Changes to a minibinder against an ANTAR domain-containing protein from Myxococcia

Target sequence (possibly one domain of the full protein): MTPSDPEKTYDRELGVVEALTAVAQQCPHAGIRSHAETALARLAEGGPEVLPQQAFLVLSTIAGWRGERAQQVKRSLRAFLDKHGGAART

Starting binder, 91 residues: SSEPLQFAIRFEDENGNVTRRGVLRLPDGNYYLSKGEKDDDDWDIGVKPAKDEKELEEFLKSMEKMIEKMSPKEREKELKKLKEFKEELNQ

Structure prediction before any mutation:
């Protein structure tokens, strides 16, 4: 269901980098924002193969982040892990 | 500074069940133990701070046991990462 908020819908599944960026910019906990910034830096250094582990670690830290944006991000990171945590081997 | 320090692994068993484990240091100076397991319905993912160095060491040892079950190529790669993490941890 698309929310009627004039800014955006929270139903869209975000790409993993987009989701990590949302954590870095919007999570209310400064330590977690810093951790997400580090994840993005590790991506820049190591390329996309680092993303499953970075997504897992960031997802594990944001359990207490609430709201529609937080849920969108959590669903998106989880979807990435489902797709690339197992399927990438095929 | 207290830049994040991290180590994480992924293990998939014969039935396709996926286990993830991780350790990370956050800017508050604490070490956090992350667990993720996926089976039927959902990822069961959580994090808790390590109570002390013993709990952290026990958690790392459990991760090492999982690494020993990996294929030889993955095992070598993950053991190297673990060694690097432990060296940084002891600083």
């Amino acid at each position: 269901m698309t929310p009627s908020d004039p800014e955006k819908t929270y139903d869209r599944e975000l790409g993993v980098v987009e989701a990590l960026t949302a954590v870095a910019q919007q999570c209310p906990h400064a330590g977690i924002r810093s951790h997400a910034e580090t994840a993005l830096a590790r991506l820049a250094e190591g390329g996309p193969e680092v993303l499953p582990q970075q997504a897992f670690l960031v997802l594990s830290t944001i359990a207490g982040w609430r709201g529609e944006r937080a849920q969108q991000v959590k669903r998106s990171l989880r979807a990435f892990l489902d797709k690339h945590g197992g399927a990438a081997r095929t | 500074s207290s830049e994040p320090l991290q180590f994480a692994i992924r293990f998939e068993d014969e039935n396709g069940n996926v286990t993830r484990r991780g350790v990370l240091r956050l800017p508050d100076g604490n070490y956090y133990l992350s667990k993720g397991e996926k089976d039927d319905d959902d990822w069961d993912i959580g994090v808790k701070p390590a109570k002390d160095e013993k709990e952290l060491e026990e958690f790392l040892k459990s991760m090492e046991k999982m690494i020993e079950k990996m294929s030889p190529k993955e095992r070598e790669k993950e053991l190297k990462k673990l060694k690097e993490f432990k060296e940084e941890l002891n600083q």

The site lay mainly on the target's helices, and the binder met it with four strands and nearby loops. Target F56 and L57 offered a hydrophobic patch in the middle, bordered by P52, Q53, Q54 and S60, with H35, T38 and R42 to one side and L81, D82 and G85 to the other. All structures and binding outcomes here are computational predictions, and none was measured experimentally. Each step was made on the current lead, initially the starting binder, and compared with it.

1. E12S/R20K was predicted to bind much worse. Binder R20, on strand 2, had packed against target P52 and F56, while E12, on strand 1, only grazed target G86 and R89. The variant had no reliable pose from which to read new contacts. Lysine keeps the positive charge but lacks arginine's flat guanidinium group, which may have suited the aromatic F56, although the removal of the acid at position 12 could also have mattered. The starting binder remained the lead.

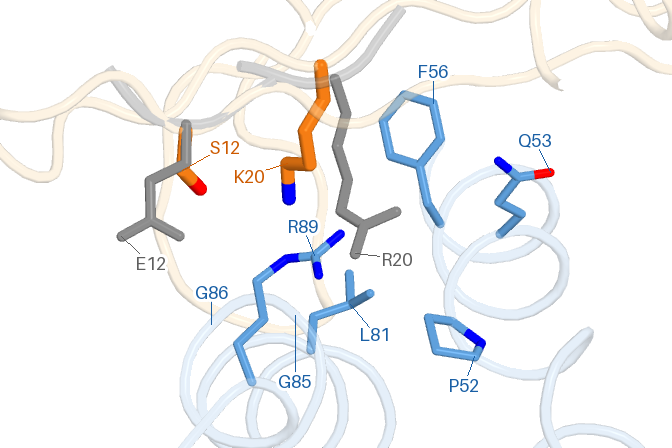
R20K and E12S laid onto the earlier design's pose near target P52, F56, G86 and R89, with old side chains gray, new ones orange and target residues blue. Each close-up shows one of several predicted models, with close polar atoms joined by dashes; the text counts only contacts that most of the models share.

2. A8H/G46L was a much poorer predicted binder and was dropped. Binder A8, on strand 1, had rested on target Q53 and L57 and made a backbone hydrogen bond to Q53. Histidine added contact with F56 but lost that bond, and on strand 4, L46 gave up the glycine's faint contact with target S60. Binder Q6 and R10 found new hydrogen bonds, while R20 left target P52 and K38 lost its salt bridge to target D82. Added bulk at either position may have shifted the sheet on the target.

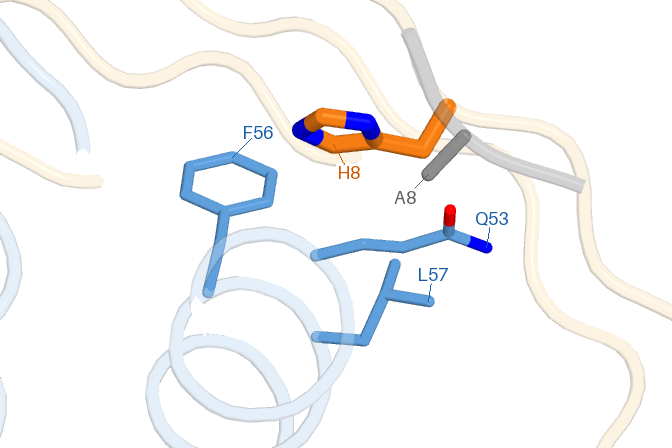
A8H with target Q53, F56 and L57.

3. R10M/R20F was predicted to weaken binding greatly. On strand 1, binder R10 had packed on target G85 and hydrogen-bonded to its backbone, a bond methionine's side chain cannot donate. Phenylalanine at position 20 seemed chemically reasonable beside target P52 and F56, but the variant could not be placed with confidence. With both arginines replaced together, neither change could be blamed alone, and neither was kept.

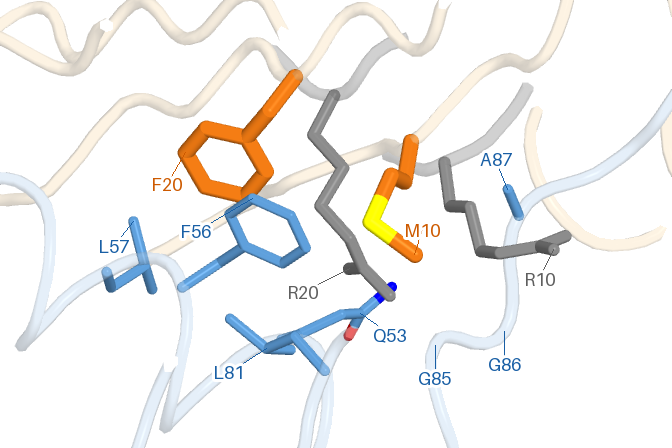
R10M and R20F with target F56, L81, G85 and neighboring residues.

4. Q6N was predicted to bind more tightly and became the current lead. Binder Q6, on strand 1, had packed against target R42 and L57 and hydrogen-bonded to Q54. Asparagine retained the Q54 bond and the L57 contact and now hydrogen-bonded to R42, although binder L24 slipped off L57. The same amide on a side chain one carbon shorter probably sat at a better distance from these polar partners, with less flexibility to lose on binding.

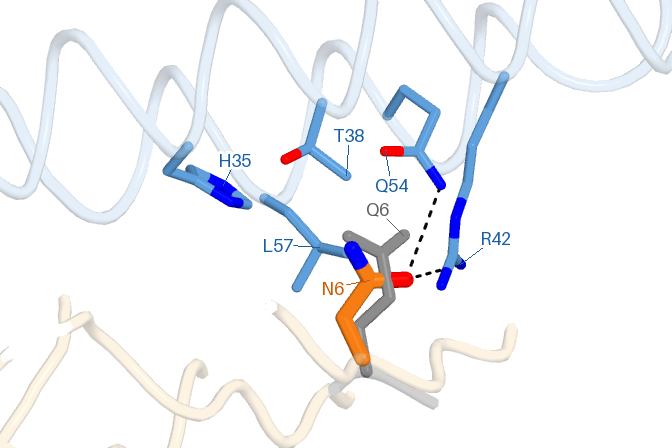
Q6N among target H35, T38, R42, Q54 and L57.

5. With A8L, predicted affinity was far lower, and the change was discarded. In the current lead, the methyl group of binder A8 lay against target Q53, F56 and L57. Leucine left the complex without a dependable pose. Although these neighbors were largely hydrophobic, the likely explanation was that alanine already filled the available space and a larger side chain held the strand away from the helix.

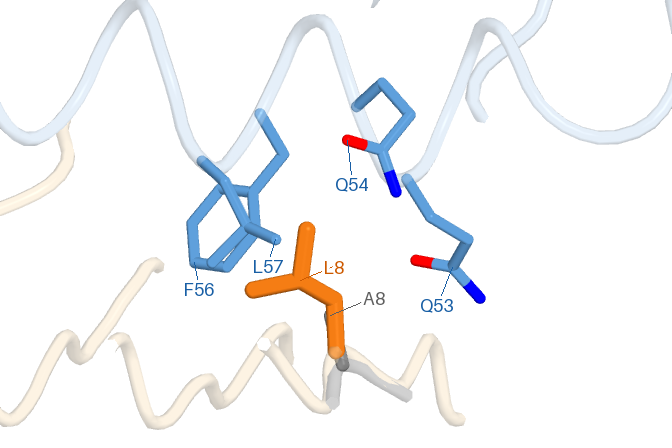
A8L laid onto the earlier design's pose, beside target Q53, Q54, F56 and L57.

6. K35W left predicted binding about the same. Binder K35, on strand 3, only brushed target F56, and tryptophan did no more. Exchanging a flexible, charged side chain for a large aromatic one produced no new packing, which suggested that this position lay outside the working interface. The lead kept its lysine.

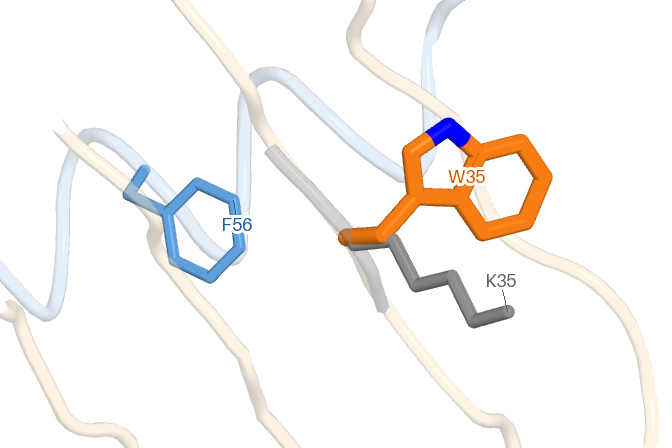
K35W with target F56.

7. I45V/G46S, both on strand 4, was predicted to bind worse and was not carried forward. Binder V45 touched the same target residues as isoleucine had, F56, L59 and S60, and S46 was as marginal to target S60 as glycine had been. Nearby, binder W43 lost its hydrogen bond to target D82. Valine may have filled the hydrophobic surface less completely, or serine may have altered the strand's local shape; the paired changes left this open.

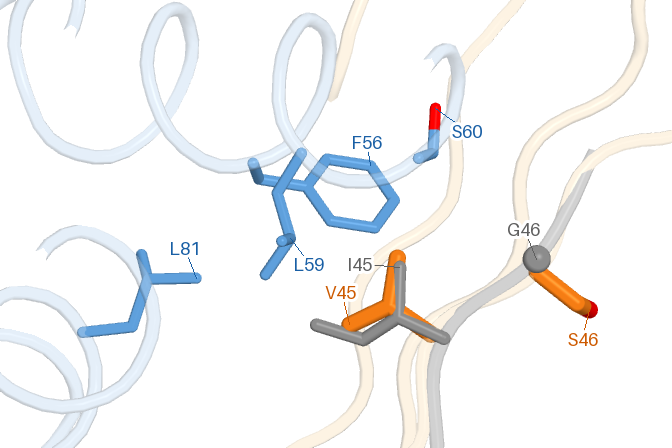
I45V and G46S with target F56, L59, S60 and L81.

8. S2P/R20Y was a better predicted binder and took over as the current lead. Binder position 2, in the N-terminal loop, had no lasting target contact as either serine or proline. At position 20, arginine had by now been packing only on target F56, whereas tyrosine reached P52, Q53, F56 and L81. Binder R10 also gained a hydrogen bond to the backbone of target H84, V18 met target G85, and K77 formed a salt bridge with target E49. A ring plausibly suited this largely nonpolar patch, but its contribution was not separated from that of proline, which may have stiffened the terminus.

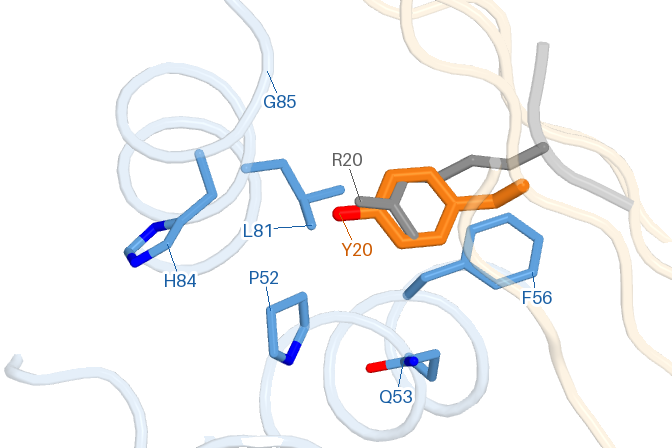
R20Y with target P52, Q53, F56, L81, H84 and G85.

9. L24I/K35H was predicted to strengthen binding, and both changes entered the lead. On strand 2, binder L24 had packed on target H35 and T61; isoleucine kept H35 and exchanged T61 for L57. The binder's new H35, like the lysine before it, only skimmed target F56. Binder P4 gained packing and N6 a hydrogen bond, both with target H35, and A8 regained contact with F56. Isoleucine's branched side chain favors strands and may have seated this region more snugly. It was the likelier contributor, given how little position 35 touched, but it was not tried alone.

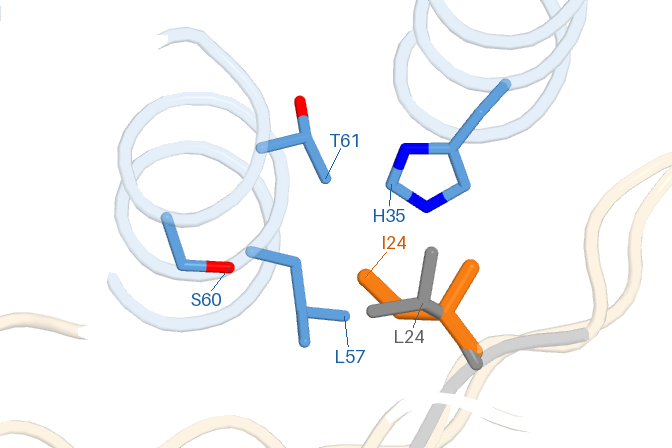
L24I with target H35, L57, S60 and T61.

10. G22A/V23A was predicted to bind far more weakly, so the lead stood. Both strand 2 residues had made only light contact, binder G22 with target F56 and L57, and V23 with L57. A22 now packed on F56, and A23 had no consistent contact. Despite some gains elsewhere, binder A8 came off F56, and N6 lost its hydrogen bond to target Q54 and its backbone bond to R42. The added methyl may have wedged the sheet away from the central patch, although removing a strand-favoring valine could also have unsettled it.

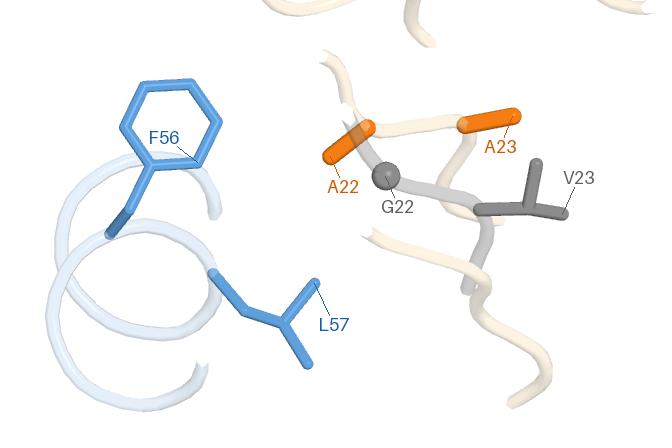
G22A and V23A with target F56 and L57.

11. Y20L made no appreciable difference to predicted affinity, and tyrosine stayed. Binder Y20 had covered target P52, F56 and L81. Leucine retained only F56, while binder A8 recovered its backbone hydrogen bond to target Q53. Either that bond compensated or the tyrosine's wider reach counted for little. An aromatic ring was apparently not required here, and covering F56 may have been the position's main role.

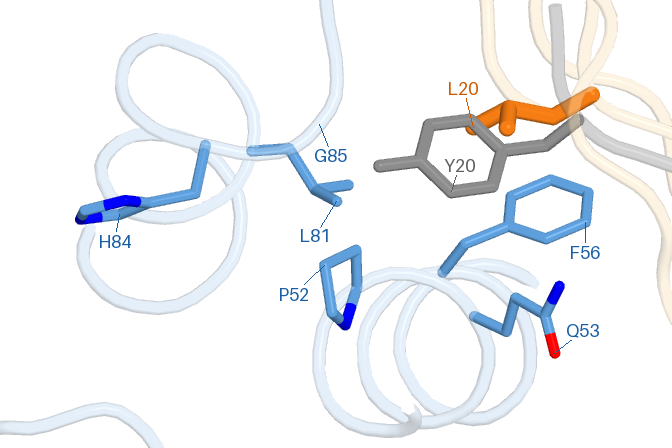
Y20L with target P52, Q53, F56 and L81.

12. N6Y/F7M, on strand 1, was predicted to bind much worse and was set aside. Binder N6 had been hydrogen-bonding to target H35, R42 and Q54, with a backbone bond to R42 as well. Tyrosine packed broadly on H35, T38, R42, Q54 and L57 but preserved only the Q54 bond. Position 7 stayed at the fringe of target L57. Broader packing seemed a poor substitute for the polar network, though the loss of F7 might also have affected the binder's own fold.

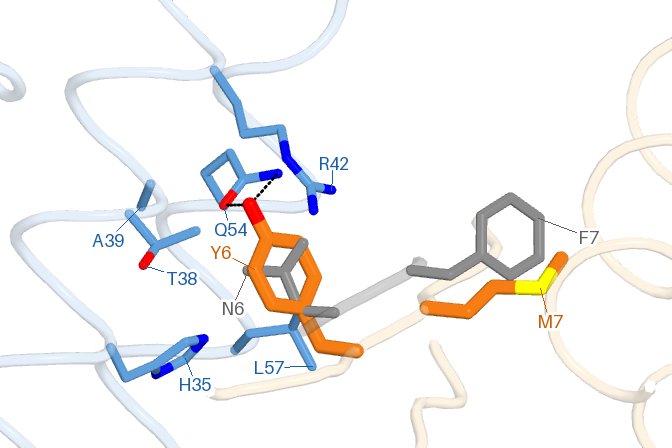
N6Y and F7M with target H35, T38, R42, Q54 and L57.

13. Predicted affinity was lower with N6E, and the lead kept asparagine. Binder E6 formed a salt bridge with target R42 and retained the Q54 bond and L57 packing. However, the hydrogen bond to target H35 and the backbone bond to R42 disappeared, and binder P4 lifted off target S34 and H35. Glutamate has the length of the original glutamine, so a good fit may have mattered more here than complementing the arginine's charge.

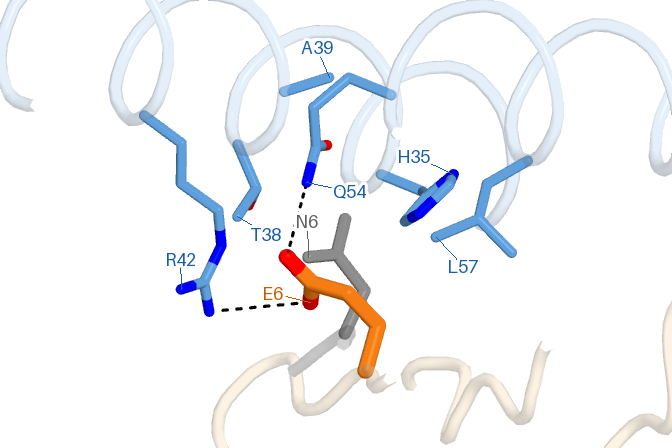
N6E with target H35, R42, Q54 and L57.

14. G22M was a far poorer predicted binder and was not kept. Binder G22 had lain just within reach of target F56 and L57, and with methionine no convincing pose emerged. This single change suggested that the glycine's sparse contacts reflected a lack of room: having no side chain probably let strand 2 pass close over the hydrophobic patch.

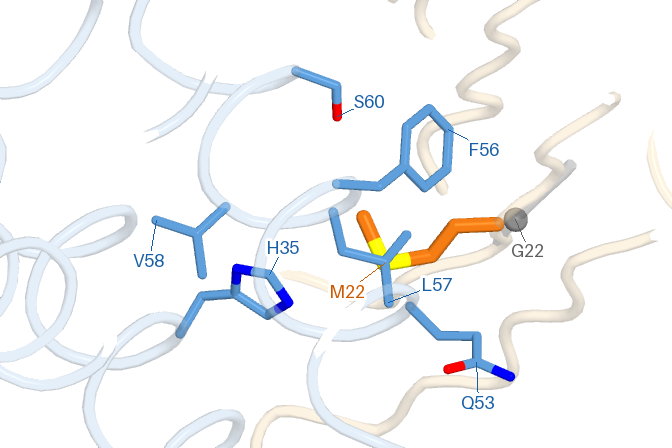
G22M laid onto the earlier design's pose, near target H35, F56, L57 and S60.

15. N6D/W43I was predicted to weaken binding, and the lead was unchanged. Binder D6 kept the hydrogen bond to target H35 and the L57 contact and formed a salt bridge with R42, but lost the Q54 bond and the backbone bond to R42. Aspartate matches asparagine in size but lacks its donor group. On strand 4, W43 had packed on target L81 and hydrogen-bonded to D82; isoleucine still met L81, with backbone bonds to target R78 and D82. Losing either the amide or the large indole could have accounted for the result.

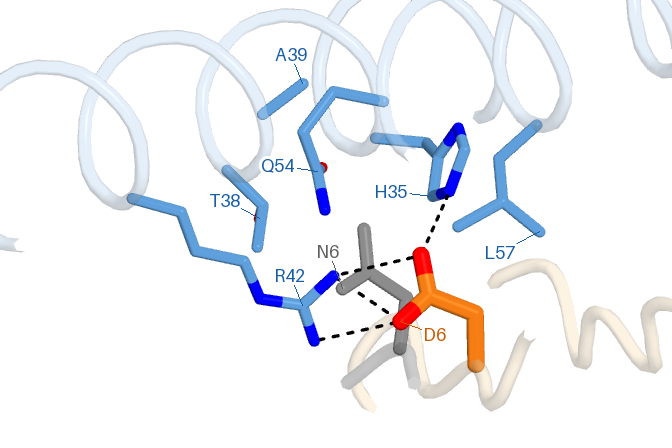
N6D with target H35, R42, Q54 and L57.

16. Y20E was predicted to bind far more weakly and was dropped. Binder Y20 had lain on target P52, F56 and L81, and the glutamate variant had no trustworthy pose. Burying a carboxylate against these nonpolar residues would probably be costly. Tyrosine, leucine and even the long arginine had all offered them more suitable surface.

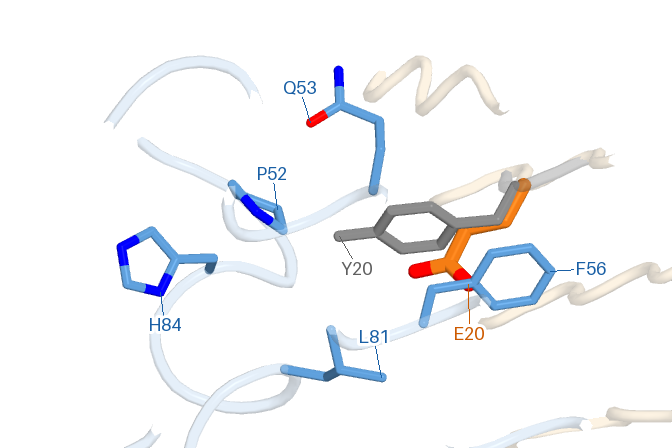
Y20E laid onto the earlier design's pose, beside target P52, Q53, F56 and L81.

17. E3S/A8V was predicted to bind worse and was not adopted. Binder position 3, in the N-terminal loop, stayed clear of the target before and after. V8 touched target Q53, F56 and L57 just as alanine had, but binder P4 lost target H35, N6 lost its backbone bond to R42, and Y20 lost L81. Losses on both sides fitted the idea that extra bulk at position 8 raised the sheet, though E3S could have contributed.

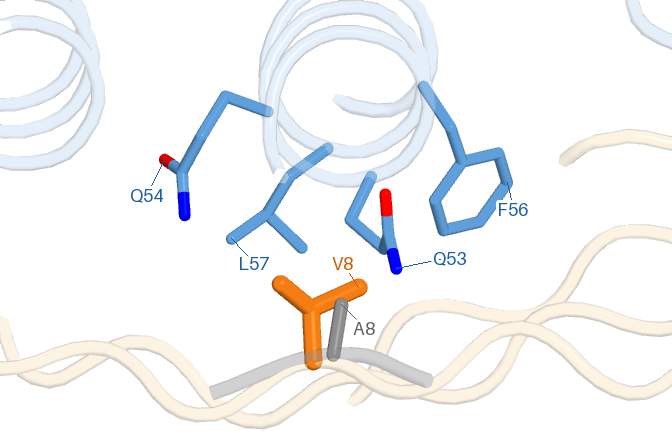
A8V with target Q53, Q54, F56 and L57.

18. For P4K/G22A, predicted affinity was much lower, and neither change was kept. Binder P4, in the N-terminal loop, had packed on target S34 and H35; lysine met T38 instead. A22 only grazed target F56 and L57, yet binder A8 lost F56, N6 lost its bond to Q54, and Y20 lost L81. The A8 and N6 losses echoed step 10, pointing to the shared G22A, although giving up the rigid proline may have added to the cost.

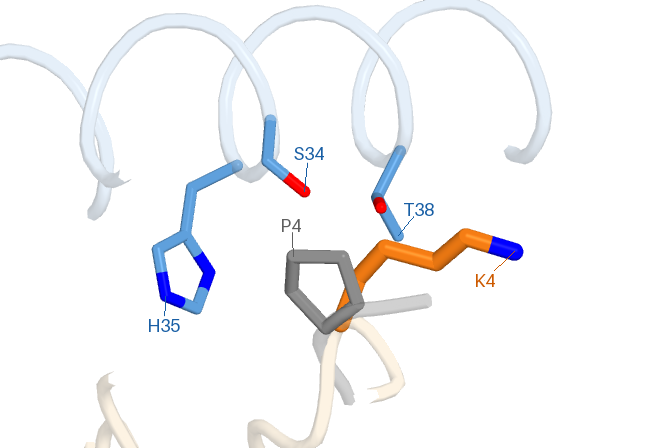
P4K with target S34, H35 and T38.

The best design overall came from step 9 and carried S2P/Q6N/R20Y/L24I/K35H. It was predicted to bind far better than the starting binder, with a confidently modelled interface.

Final sequence: SPEPLNFAIRFEDENGNVTYRGVIRLPDGNYYLSHGEKDDDDWDIGVKPAKDEKELEEFLKSMEKMIEKMSPKEREKELKKLKEFKEELNQ

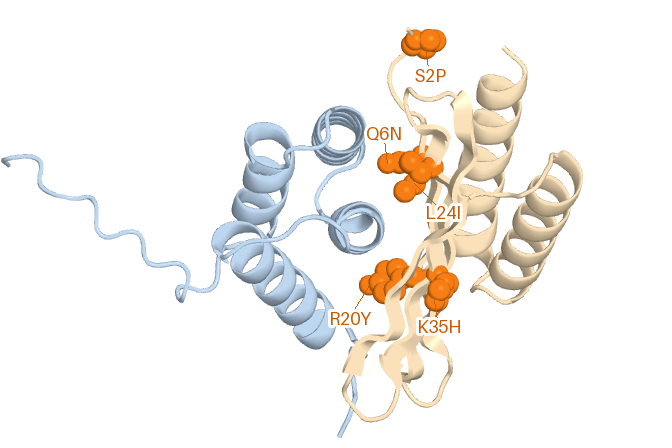
The whole final complex, with the target pale blue, the binder pale orange and side chains that differ from the start as orange spheres.

The predictions favored a sheet lying close over target F56 and L57, with alanine at binder position 8 and glycine at 22. Every variant that enlarged either was a poorer predicted binder. Around them, the preferred design used hydrophobic side chains: tyrosine at 20 on target P52, F56 and L81 (leucine did about as well), I24 on target H35 and L57, and I45 on target F56, L59 and S60. At position 6 the predictions favored asparagine, a short, neutral amide able to hydrogen-bond to target H35, R42 and Q54.

The edges were held by binder P4 on target S34 and H35, binder W43 on L81 and D82, binder S34 bonded to S60, and salt bridges from binder K38 to D82 and E88 to R42, though none of these was tested alone. Binder position 35 appeared tolerant. The predictions argued against bulk at 8 or 22, an acid at 20, and longer or acidic side chains at 6, even when these added packing or a salt bridge.